A binder at this site has to cover hydrophobic side chains on a β-sheet and a neighbouring helix while also satisfying exposed backbone groups and a scattering of acidic residues. The target is a CGCGG family rSAM-modified RiPP protein from Bacillales, and the binder is a nanobody. Every structure and binding outcome described here is computed, not measured.

Target sequence: MHQDWSVDLEHNEYEYDKNLIIVDGIKAVEETAPGYYVNLVTASNFGNPDEYLTPLLIERFGKTIETKFIDQCGCGGYVLRVWKLK

Starting nanobody: EVQLVESGGGLVQPGGSLRLSCAASGFRFNYAWMSWVRQAPGKGLEWVAVINFNGSDKDYVDSVKGRFTISRDNAKKSLYLQMNSLRAEDTAVYYCARVRLRAGSPPRDDIDVRGQGTLVTVSS

The two are predicted to dock like this:
């Protein structure tokens, strides 16, 4: 279980496989300790994770999480922060 | 695109101190785990230290604990290694590195980008 952390869902195989971003995003939330958050750093070429990843996280985890799209900069991917409430 | 540029190496006597710097560009530095690794003459790469994205979690190889401090300044996109009480065995090329931290994997061993290095020589 991780306390506050960031996970790479941006580089290498993630540039080519949106489904892998989703699968490993779910896994990263599962590995986050209750009371802490994870930054899901997603590949820029699939766009804002609020459009494809957030709905699936909410469906899987429900009220045990909160999410916030933090931003994107021109230097890298998108950041979606997910708090593990319980 | 991705660049990591180390500086601050040099010749120093045993017991001395050096501060290494690394300038990062081309990626989201403030969300990446970063590491220092080193390569002594004729040896393989050795992991030295790792720091999480916001600096709240740090770890070191046992041989440098209490002597070296990893730190970062996310506003300046910079990584640092303060090296105190230097010993001859610390002589190496030191590399700044980005860690590829993946779900299901521990940090430390999965480096996907490193710089060209800065030489630290500890000698009388």
């Amino acid at each position: 279980m991780h306390q506050d952390w960031s996970v790479d869902l941006e580089h290498n195989e993630y540039e080519y496989d949106k489904n892998l971003i989703i699968v490993d995003g779910i896994k990263a939330v599962e590995e986050t300790a209750p009371g802490y958050y994870v930054n899901l750093v997603t590949a820029s070429n699939f766009g804002n994770p609020d459009e494809y990843l957030t709905p699936l996280l909410i469906e899987r985890f429900g009220k045990t999480i909160e999410t916030k799209f933090i931003d994107q900069c021109g230097c890298g991917g998108y950041v979606l922060r997910v708090w593990k409430l319980k | 695109e991705v660049q990591l540029v180390e500086s601050g190496g040099g010749l120093v006597q045993p017991g001395g101190s050096l501060r290494l710097s690394c300038a990062a560009s081309g990626f989201r530095f403030n969300y990446a785990w970063m590491s220092w690794v080193r390569q002594a003459p004729g040896k393989g790469l050795e992991w030295v230290a790792v720091i999480n994205f916001n600096g709240s979690d740090k770890d070191y190889v046992d041989s440098v604990k209490g002597r070296f401090t990893i730190s970062r300044d996310n506003a300046k996109k910079s990584l640092y290694l303060q090296m105190n009480s230097l010993r001859a065995e610390d002589t190496a090329v030191y590399y700044c590195a980005r860690v590829r931290l993946r779900a299901g994997s521990p940090p430390r061993d999965d480096i996907d980008v490193r710089g060209q290095g800065t030489l630290v020589t500890v000698s009388s």

Numbering is sequential along each chain and follows no antibody scheme. In the starting model, the binder's CDR1 lies across the target's sheet, CDR2 sits by target Trp5 and Tyr37, and CDR3 runs past target Asp8 toward the helix bearing Lys27 and Glu31. Each step makes its mutations in the current lead, the best nanobody so far.

Step 1, Y31W in CDR1, comes out behind the start in the prediction. Binder Tyr31 rests on Asn39 and Val79 of the target's sheet, and its backbone hydrogen-bonds to target Ser6. The tryptophan variant cannot be placed reliably, perhaps because the larger ring does not fit there.

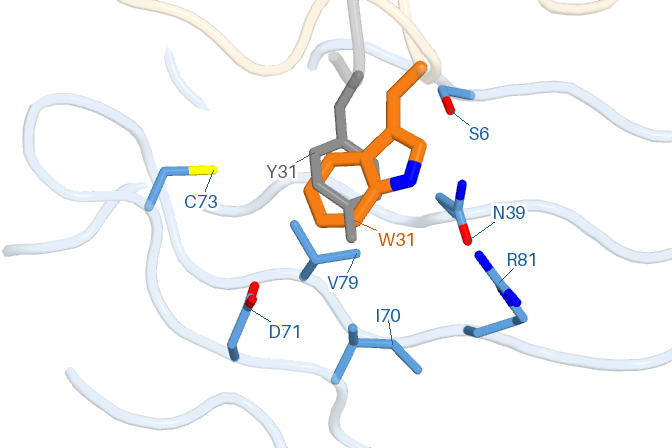
Y31W is shown with the old side chain in gray, the new one in orange, and target residues including Ser6, Asn39 and Val79 in blue. In every panel, a dashed line is a polar contact in that particular model; the discussion ignores those that don't recur across predictions.

Step 2 makes A103P in CDR3, and predicted affinity increases. Alanine contacts Lys27 and Ala28 on the target helix; proline keeps both and also reaches target Val7 and Asp24. Its ring probably fills the space between strand and helix and may stiffen the loop. Elsewhere, binder Arg28 loses contact with target Val79, and binder Tyr31 loses its backbone bond to target Ser6. This variant becomes the current lead.

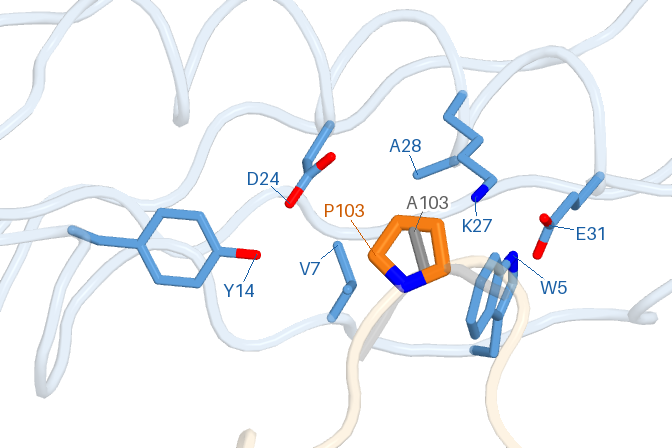
A103P is shown among target Val7, Asp24, Lys27 and Ala28.

Step 3, Y31S, is expected to give a much weaker binder. In the current lead, the tyrosine covers target Asn39, Val41 and Val79. Serine retains a hydroxyl but is probably too short to cover this patch, and the model finds no dependable binding arrangement.

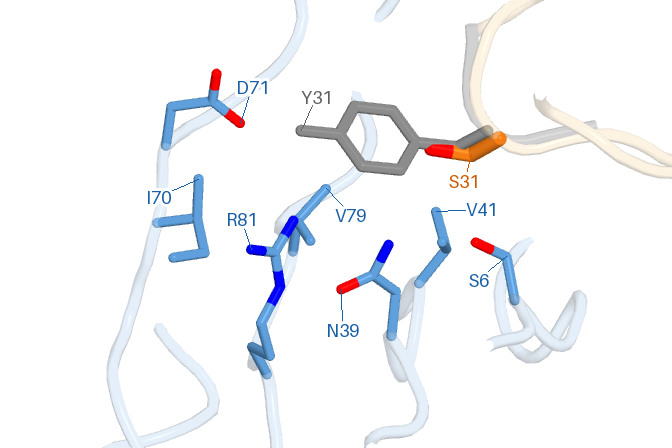
Y31S is shown with target Asn39, Val41 and Val79.

Step 4, Y31P, falls far behind in the prediction. The variant's position on the target is uncertain. Proline removes both the aromatic ring and the backbone NH, so lost packing on the sheet and a distorted CDR1 are both plausible causes.

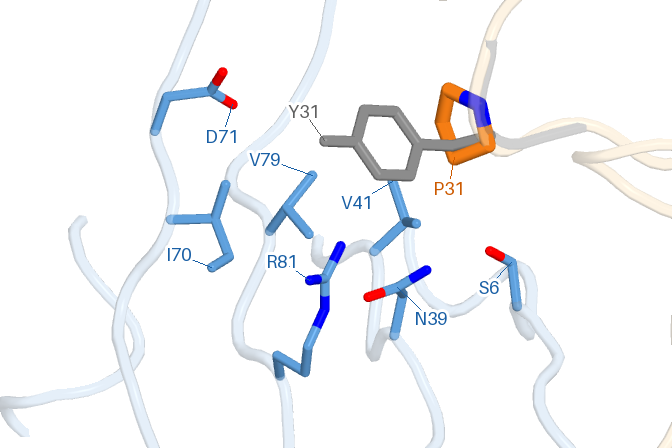
Y31P is laid onto the earlier design's pose, near target Asn39, Val41 and Val79.

Step 5 introduces R28N/F53T, and predicted affinity decreases sharply. In CDR1, binder Arg28 forms a salt bridge with target Asp71, lies against Cys73 and Gly76, and hydrogen-bonds to the Gly77 backbone. In CDR2, binder Phe53 sits on target Trp5, Ser6 and Tyr37. With both replaced by smaller polar residues, no reliable complex emerges, and the loss cannot be assigned to either mutation.

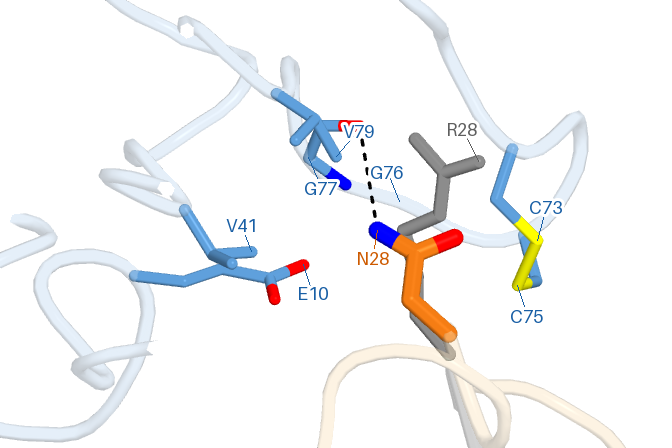
R28N is shown beside target Cys73, Gly76 and Gly77.

Step 6, R28S, is predicted to be helpful. Serine gives up the arginine's salt bridge and its contacts with the target glycines, but stays against target Cys73 and hydrogen-bonds to Glu10. Meanwhile, binder Tyr31 gains packing and a hydrogen bond with target Asp71, which suggests that removing the arginine frees this carboxylate for the tyrosine. R28S joins A103P in the current lead.

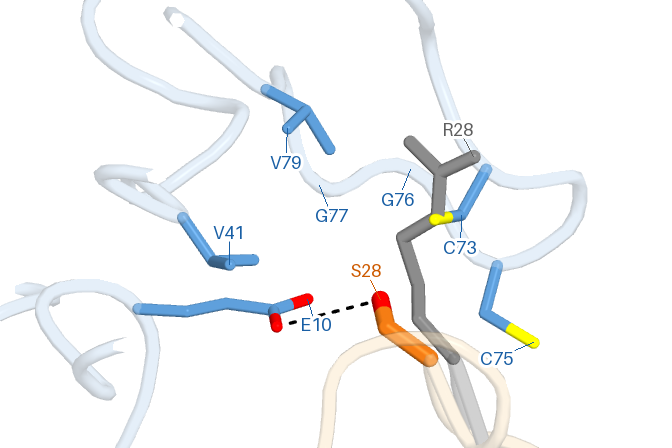
R28S is shown with target Glu10, Cys73 and Gly76.

With F27T/P103R, step 7 comes out far behind in the prediction. Binder Phe27 only grazes target His11 and Cys75, whereas binder Pro103 is seated against the helix. The variant has no trustworthy pose. Arginine may be too bulky for that seat, and phenylalanine may support the shape of CDR1, but the two effects are not separated.

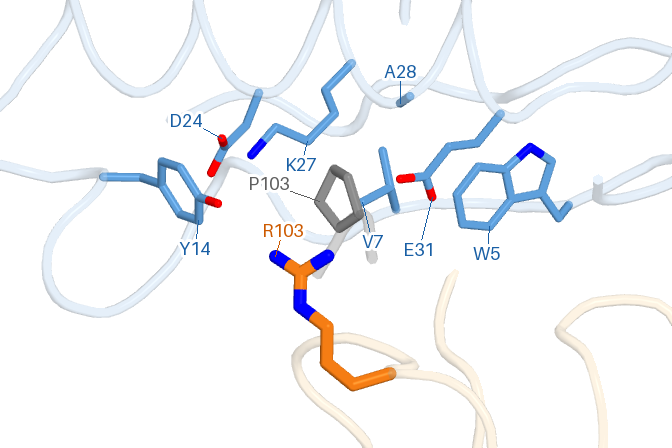
P103R is overlaid on the earlier design's pose, with target Val7, Asp24, Lys27 and Ala28.

Step 8, S56N in CDR2, leaves predicted affinity about the same. Neither residue makes a lasting contact with the target, consistent with an exchange of small polar groups outside the interface. The current lead keeps serine.

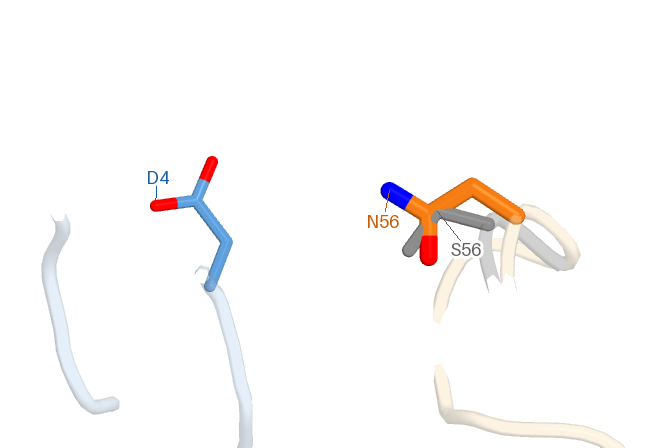
S56N is shown with target Asp4.

Step 9, F53Y/R98H, is predicted to be harmless but brings no clear gain. Binder Tyr53 hydrogen-bonds to target Tyr37 in place of the phenylalanine's packing. In CDR3, Arg98 packs against and hydrogen-bonds to target His11, while His98 merely brushes target Asp8.

Elsewhere, the backbones of binder Gly26 and Ser28 gain bonds to target His11 and Glu10, respectively, and binder Asp112 no longer sits near the like charge of target Asp8. Against that, binder Trp33 loses its bond to the target Ser6 backbone, and binder Arg100 its salt bridge to target Glu13. These changes appear to cancel, and the pair is not kept.

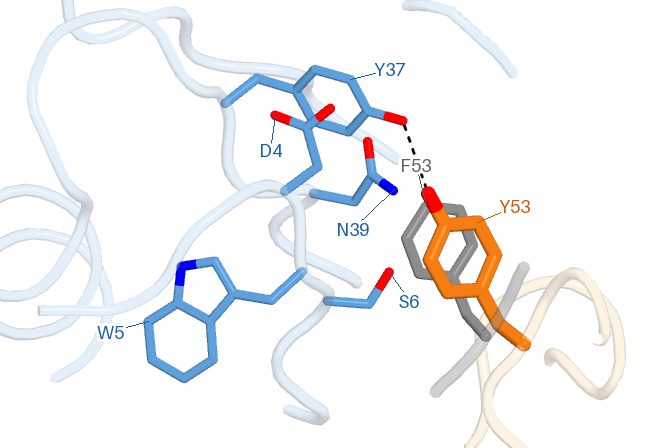
F53Y is shown beside target Trp5, Ser6 and Tyr37.

Step 10 makes Y31T, and predicted affinity drops steeply. Binder Tyr31 now spans target Asn39, Val41, Asp71, Cys73 and Val79, hydrogen-bonding to Asp71 and, through its backbone, to Ser6. Threonine's methyl and hydroxyl presumably cannot match that reach, and the model does not settle on a pose.

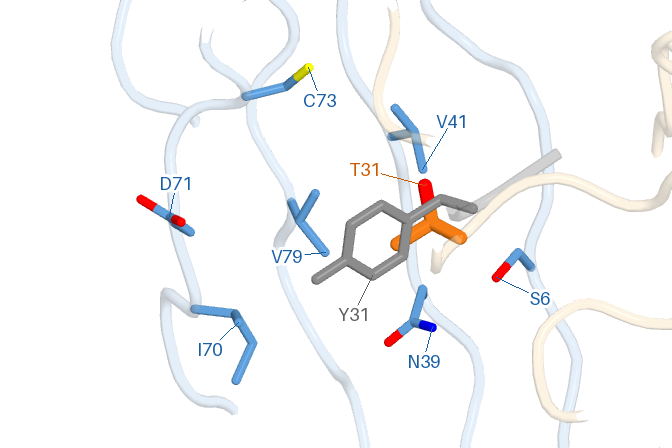
Y31T is shown with target Asn39, Val41, Asp71 and Val79.

Step 11, N52Q in CDR2, comes out about level in the prediction. Asparagine hardly reaches target Asp4, while the longer glutamine bonds to that residue's backbone and leans on target Trp5. The added contacts bring no evident benefit, for reasons the structure does not show, and asparagine stays.

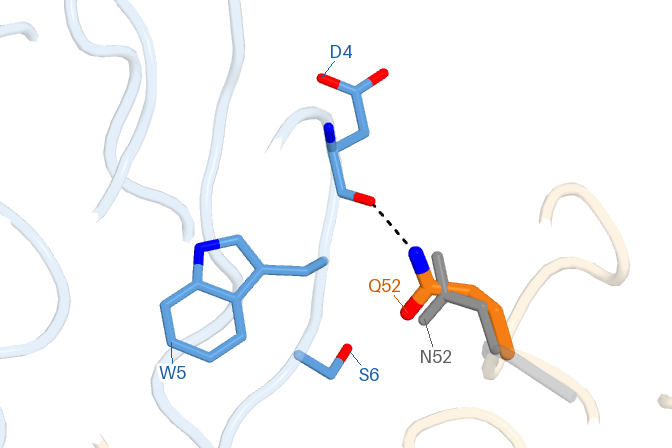
N52Q is shown next to target Asp4, Trp5 and Ser6.

Step 12, R102Y in CDR3, is expected to yield a far weaker binder. Arginine lies along target Glu13 and Tyr14 and forms a salt bridge with the glutamate. The tyrosine variant cannot be positioned with confidence; losing a flexible, positive side chain beside an acidic residue is a likely cause.

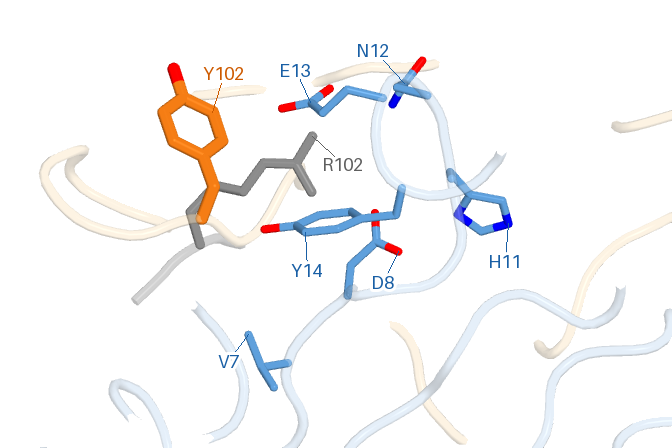
R102Y is laid onto the earlier design's pose, near target Glu13 and Tyr14.

Step 13, G104K in CDR3, is predicted to be harmful. The glycine backbone hydrogen-bonds to Glu31 on the target helix, whereas lysine makes only glancing contact with that residue despite its opposite charge. The bond may depend on a loop shape that glycine adopts more easily.

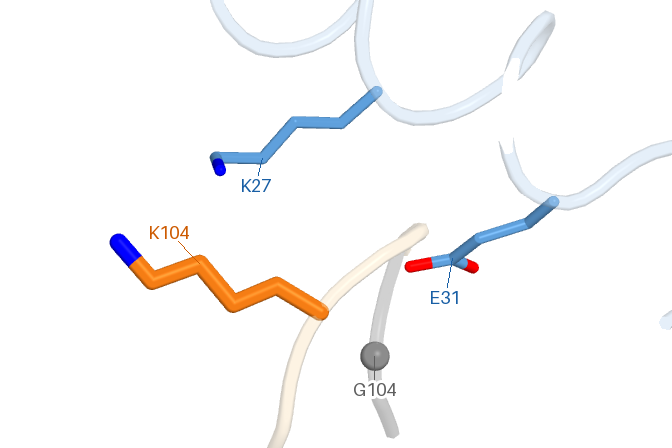
G104K is shown with target Lys27 and Glu31.

Step 14 combines Y31H/S56N, and predicted affinity decreases greatly. No reliable pose is found to replace the one in which binder Tyr31 covers the sheet and bonds to target Asp71. Binder Ser56 has no steady contact and S56N alone is neutral, so Y31H is the likely cause. Histidine is aromatic, but probably too small and polar for the role.

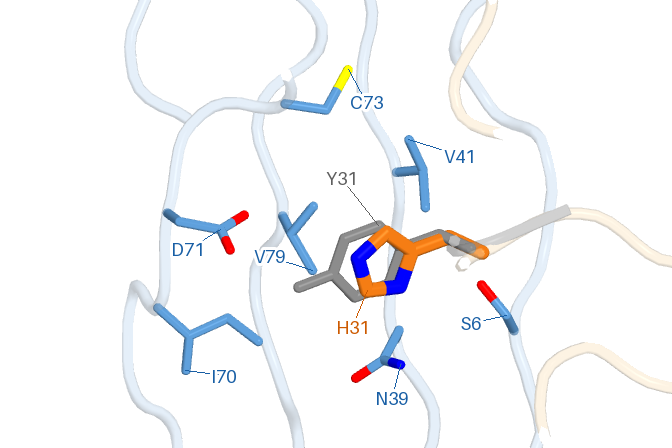
Y31H is shown among target Asn39, Val41, Asp71 and Val79.

Step 15, F53L/R102F, comes out behind in the prediction. Binder Leu53 only skims target Ser6 and Asn39, giving up the ring's packing on Trp5 and Tyr37. Binder Phe102 still meets target Tyr14 but loses Glu13.

Binder Trp33 also loses its bond to target Ser6, Arg98 its packing on target His11, and Arg100 its salt bridge to target Glu13. New contacts from binder Val2 and Gly26 to target His11, and from Ser28 to target Glu10, apparently do not compensate. Either mutation could be responsible.

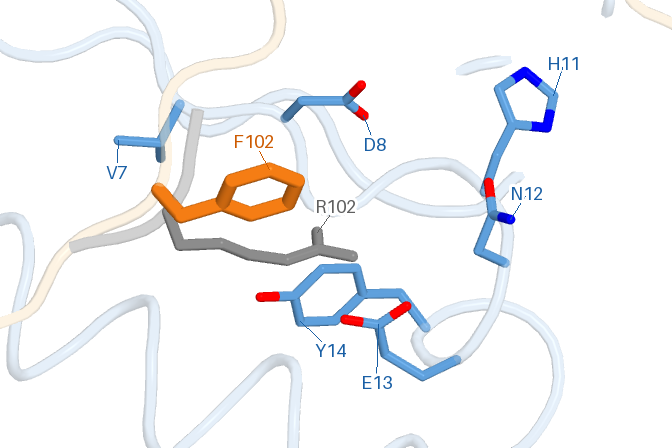
R102F is shown beside target Glu13 and Tyr14.

Step 16, G26R/F53M, is expected to give a weaker binder. At position 26 in CDR1, glycine and arginine alike make marginal contact with target Cys75. Binder Met53 keeps target Trp5 and Ser6 but loses Tyr37, and binder Trp33 loses its bond to the Ser6 backbone. The contacts point toward the missing ring, although F53M is not tested alone.

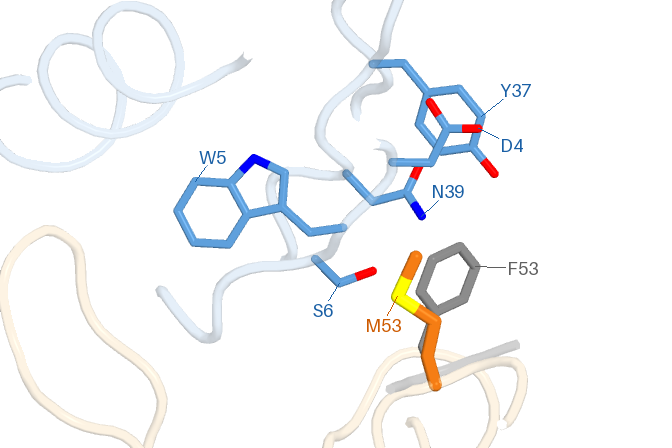
F53M is shown with target Trp5, Ser6 and Tyr37.

Step 17 combines W33Y/L101N, and predicted affinity increases greatly. In CDR1, Trp33 hydrogen-bonds to the target Ser6 backbone, while Tyr33 packs against that residue instead. In CDR3, Asn101 gives up the leucine's contact with target Trp5, keeps the backbone pairing with target Asp8, and takes over bonding to the Ser6 backbone. A small amide may suit this exposed strand, with tyrosine making room for it, but neither mutation can be credited alone. Both enter the current lead.

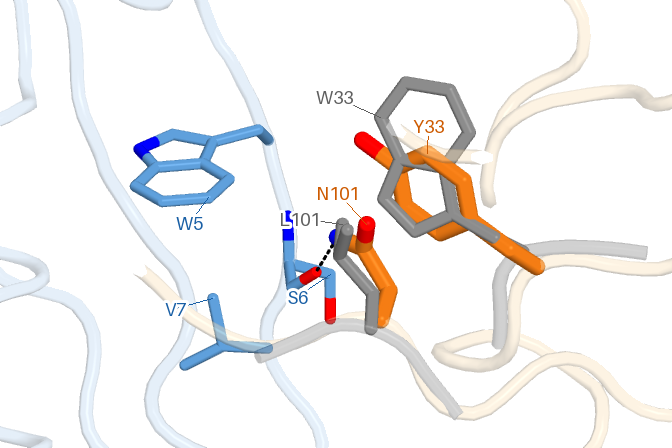
W33Y/L101N is shown along target Trp5, Ser6 and Val7.

Step 18, P106R in CDR3, makes essentially no difference to predicted affinity. Neither side chain engages the target steadily, so the added charge seems to find no partner. Proline is retained.

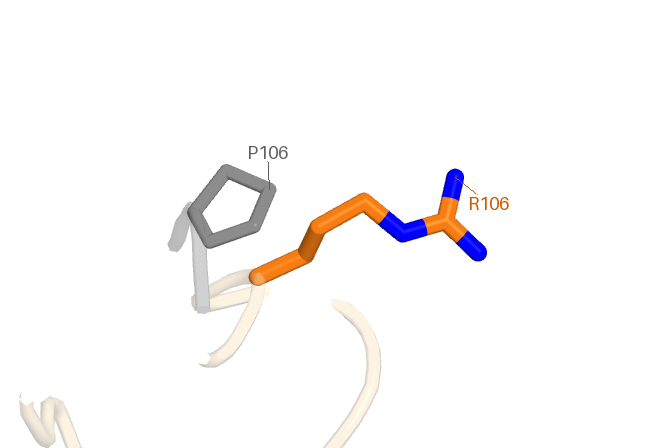
P106R is shown with no target residue close enough to draw.

The best design overall is the one from step 17, carrying R28S/W33Y/L101N/A103P. It is expected to be a much stronger binder than the start, and its interface is modelled with confidence.

Final nanobody: EVQLVESGGGLVQPGGSLRLSCAASGFSFNYAYMSWVRQAPGKGLEWVAVINFNGSDKDYVDSVKGRFTISRDNAKKSLYLQMNSLRAEDTAVYYCARVRNRPGSPPRDDIDVRGQGTLVTVSS

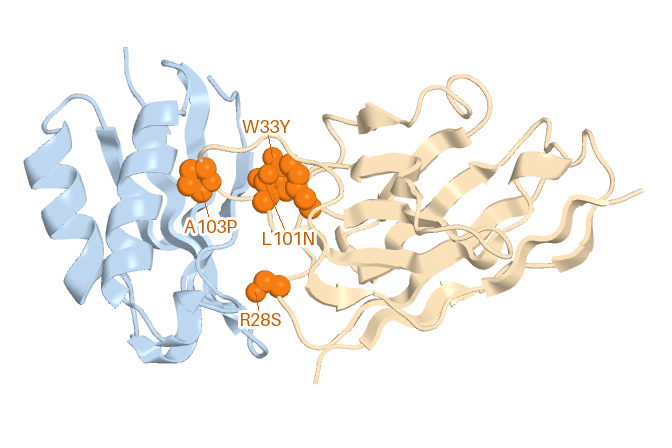
The whole final complex is shown with the target in pale blue, the binder in pale orange, and the side chains that differ from the start as orange spheres.

On the target's sheet, the predictions favor tyrosine at binder position 31, covering target Asn39, Val41 and Val79 and hydrogen-bonding to Asp71, with a small serine at binder position 28 beside target Cys73. Along the target strand from Trp5 to Asp8, they favor binder Tyr33 and Asn101 together, supplying packing and hydrogen bonds to the target backbone. An aromatic ring appears preferable at binder position 53, near target Tyr37, though every change there comes with a second mutation.

In CDR3, the favored design sets a compact Pro103 between target Val7 and the helix, followed by Gly104, whose backbone bonds to target Glu31. Binder Arg100 and Arg102 pair with target Glu13. Binder Arg98 meets target His11, although histidine is tolerated at 98 alongside F53Y.

The predictions argue against tryptophan, histidine, serine, threonine or proline at binder position 31, an aromatic in place of Arg102, and lysine at 104. Arginine at 103 is suspect, but seen only in a pair. The mutations tried at binder positions 52, 56 and 106 are predicted to be neutral, so an extra contact or positive charge should not by itself be taken as an improvement.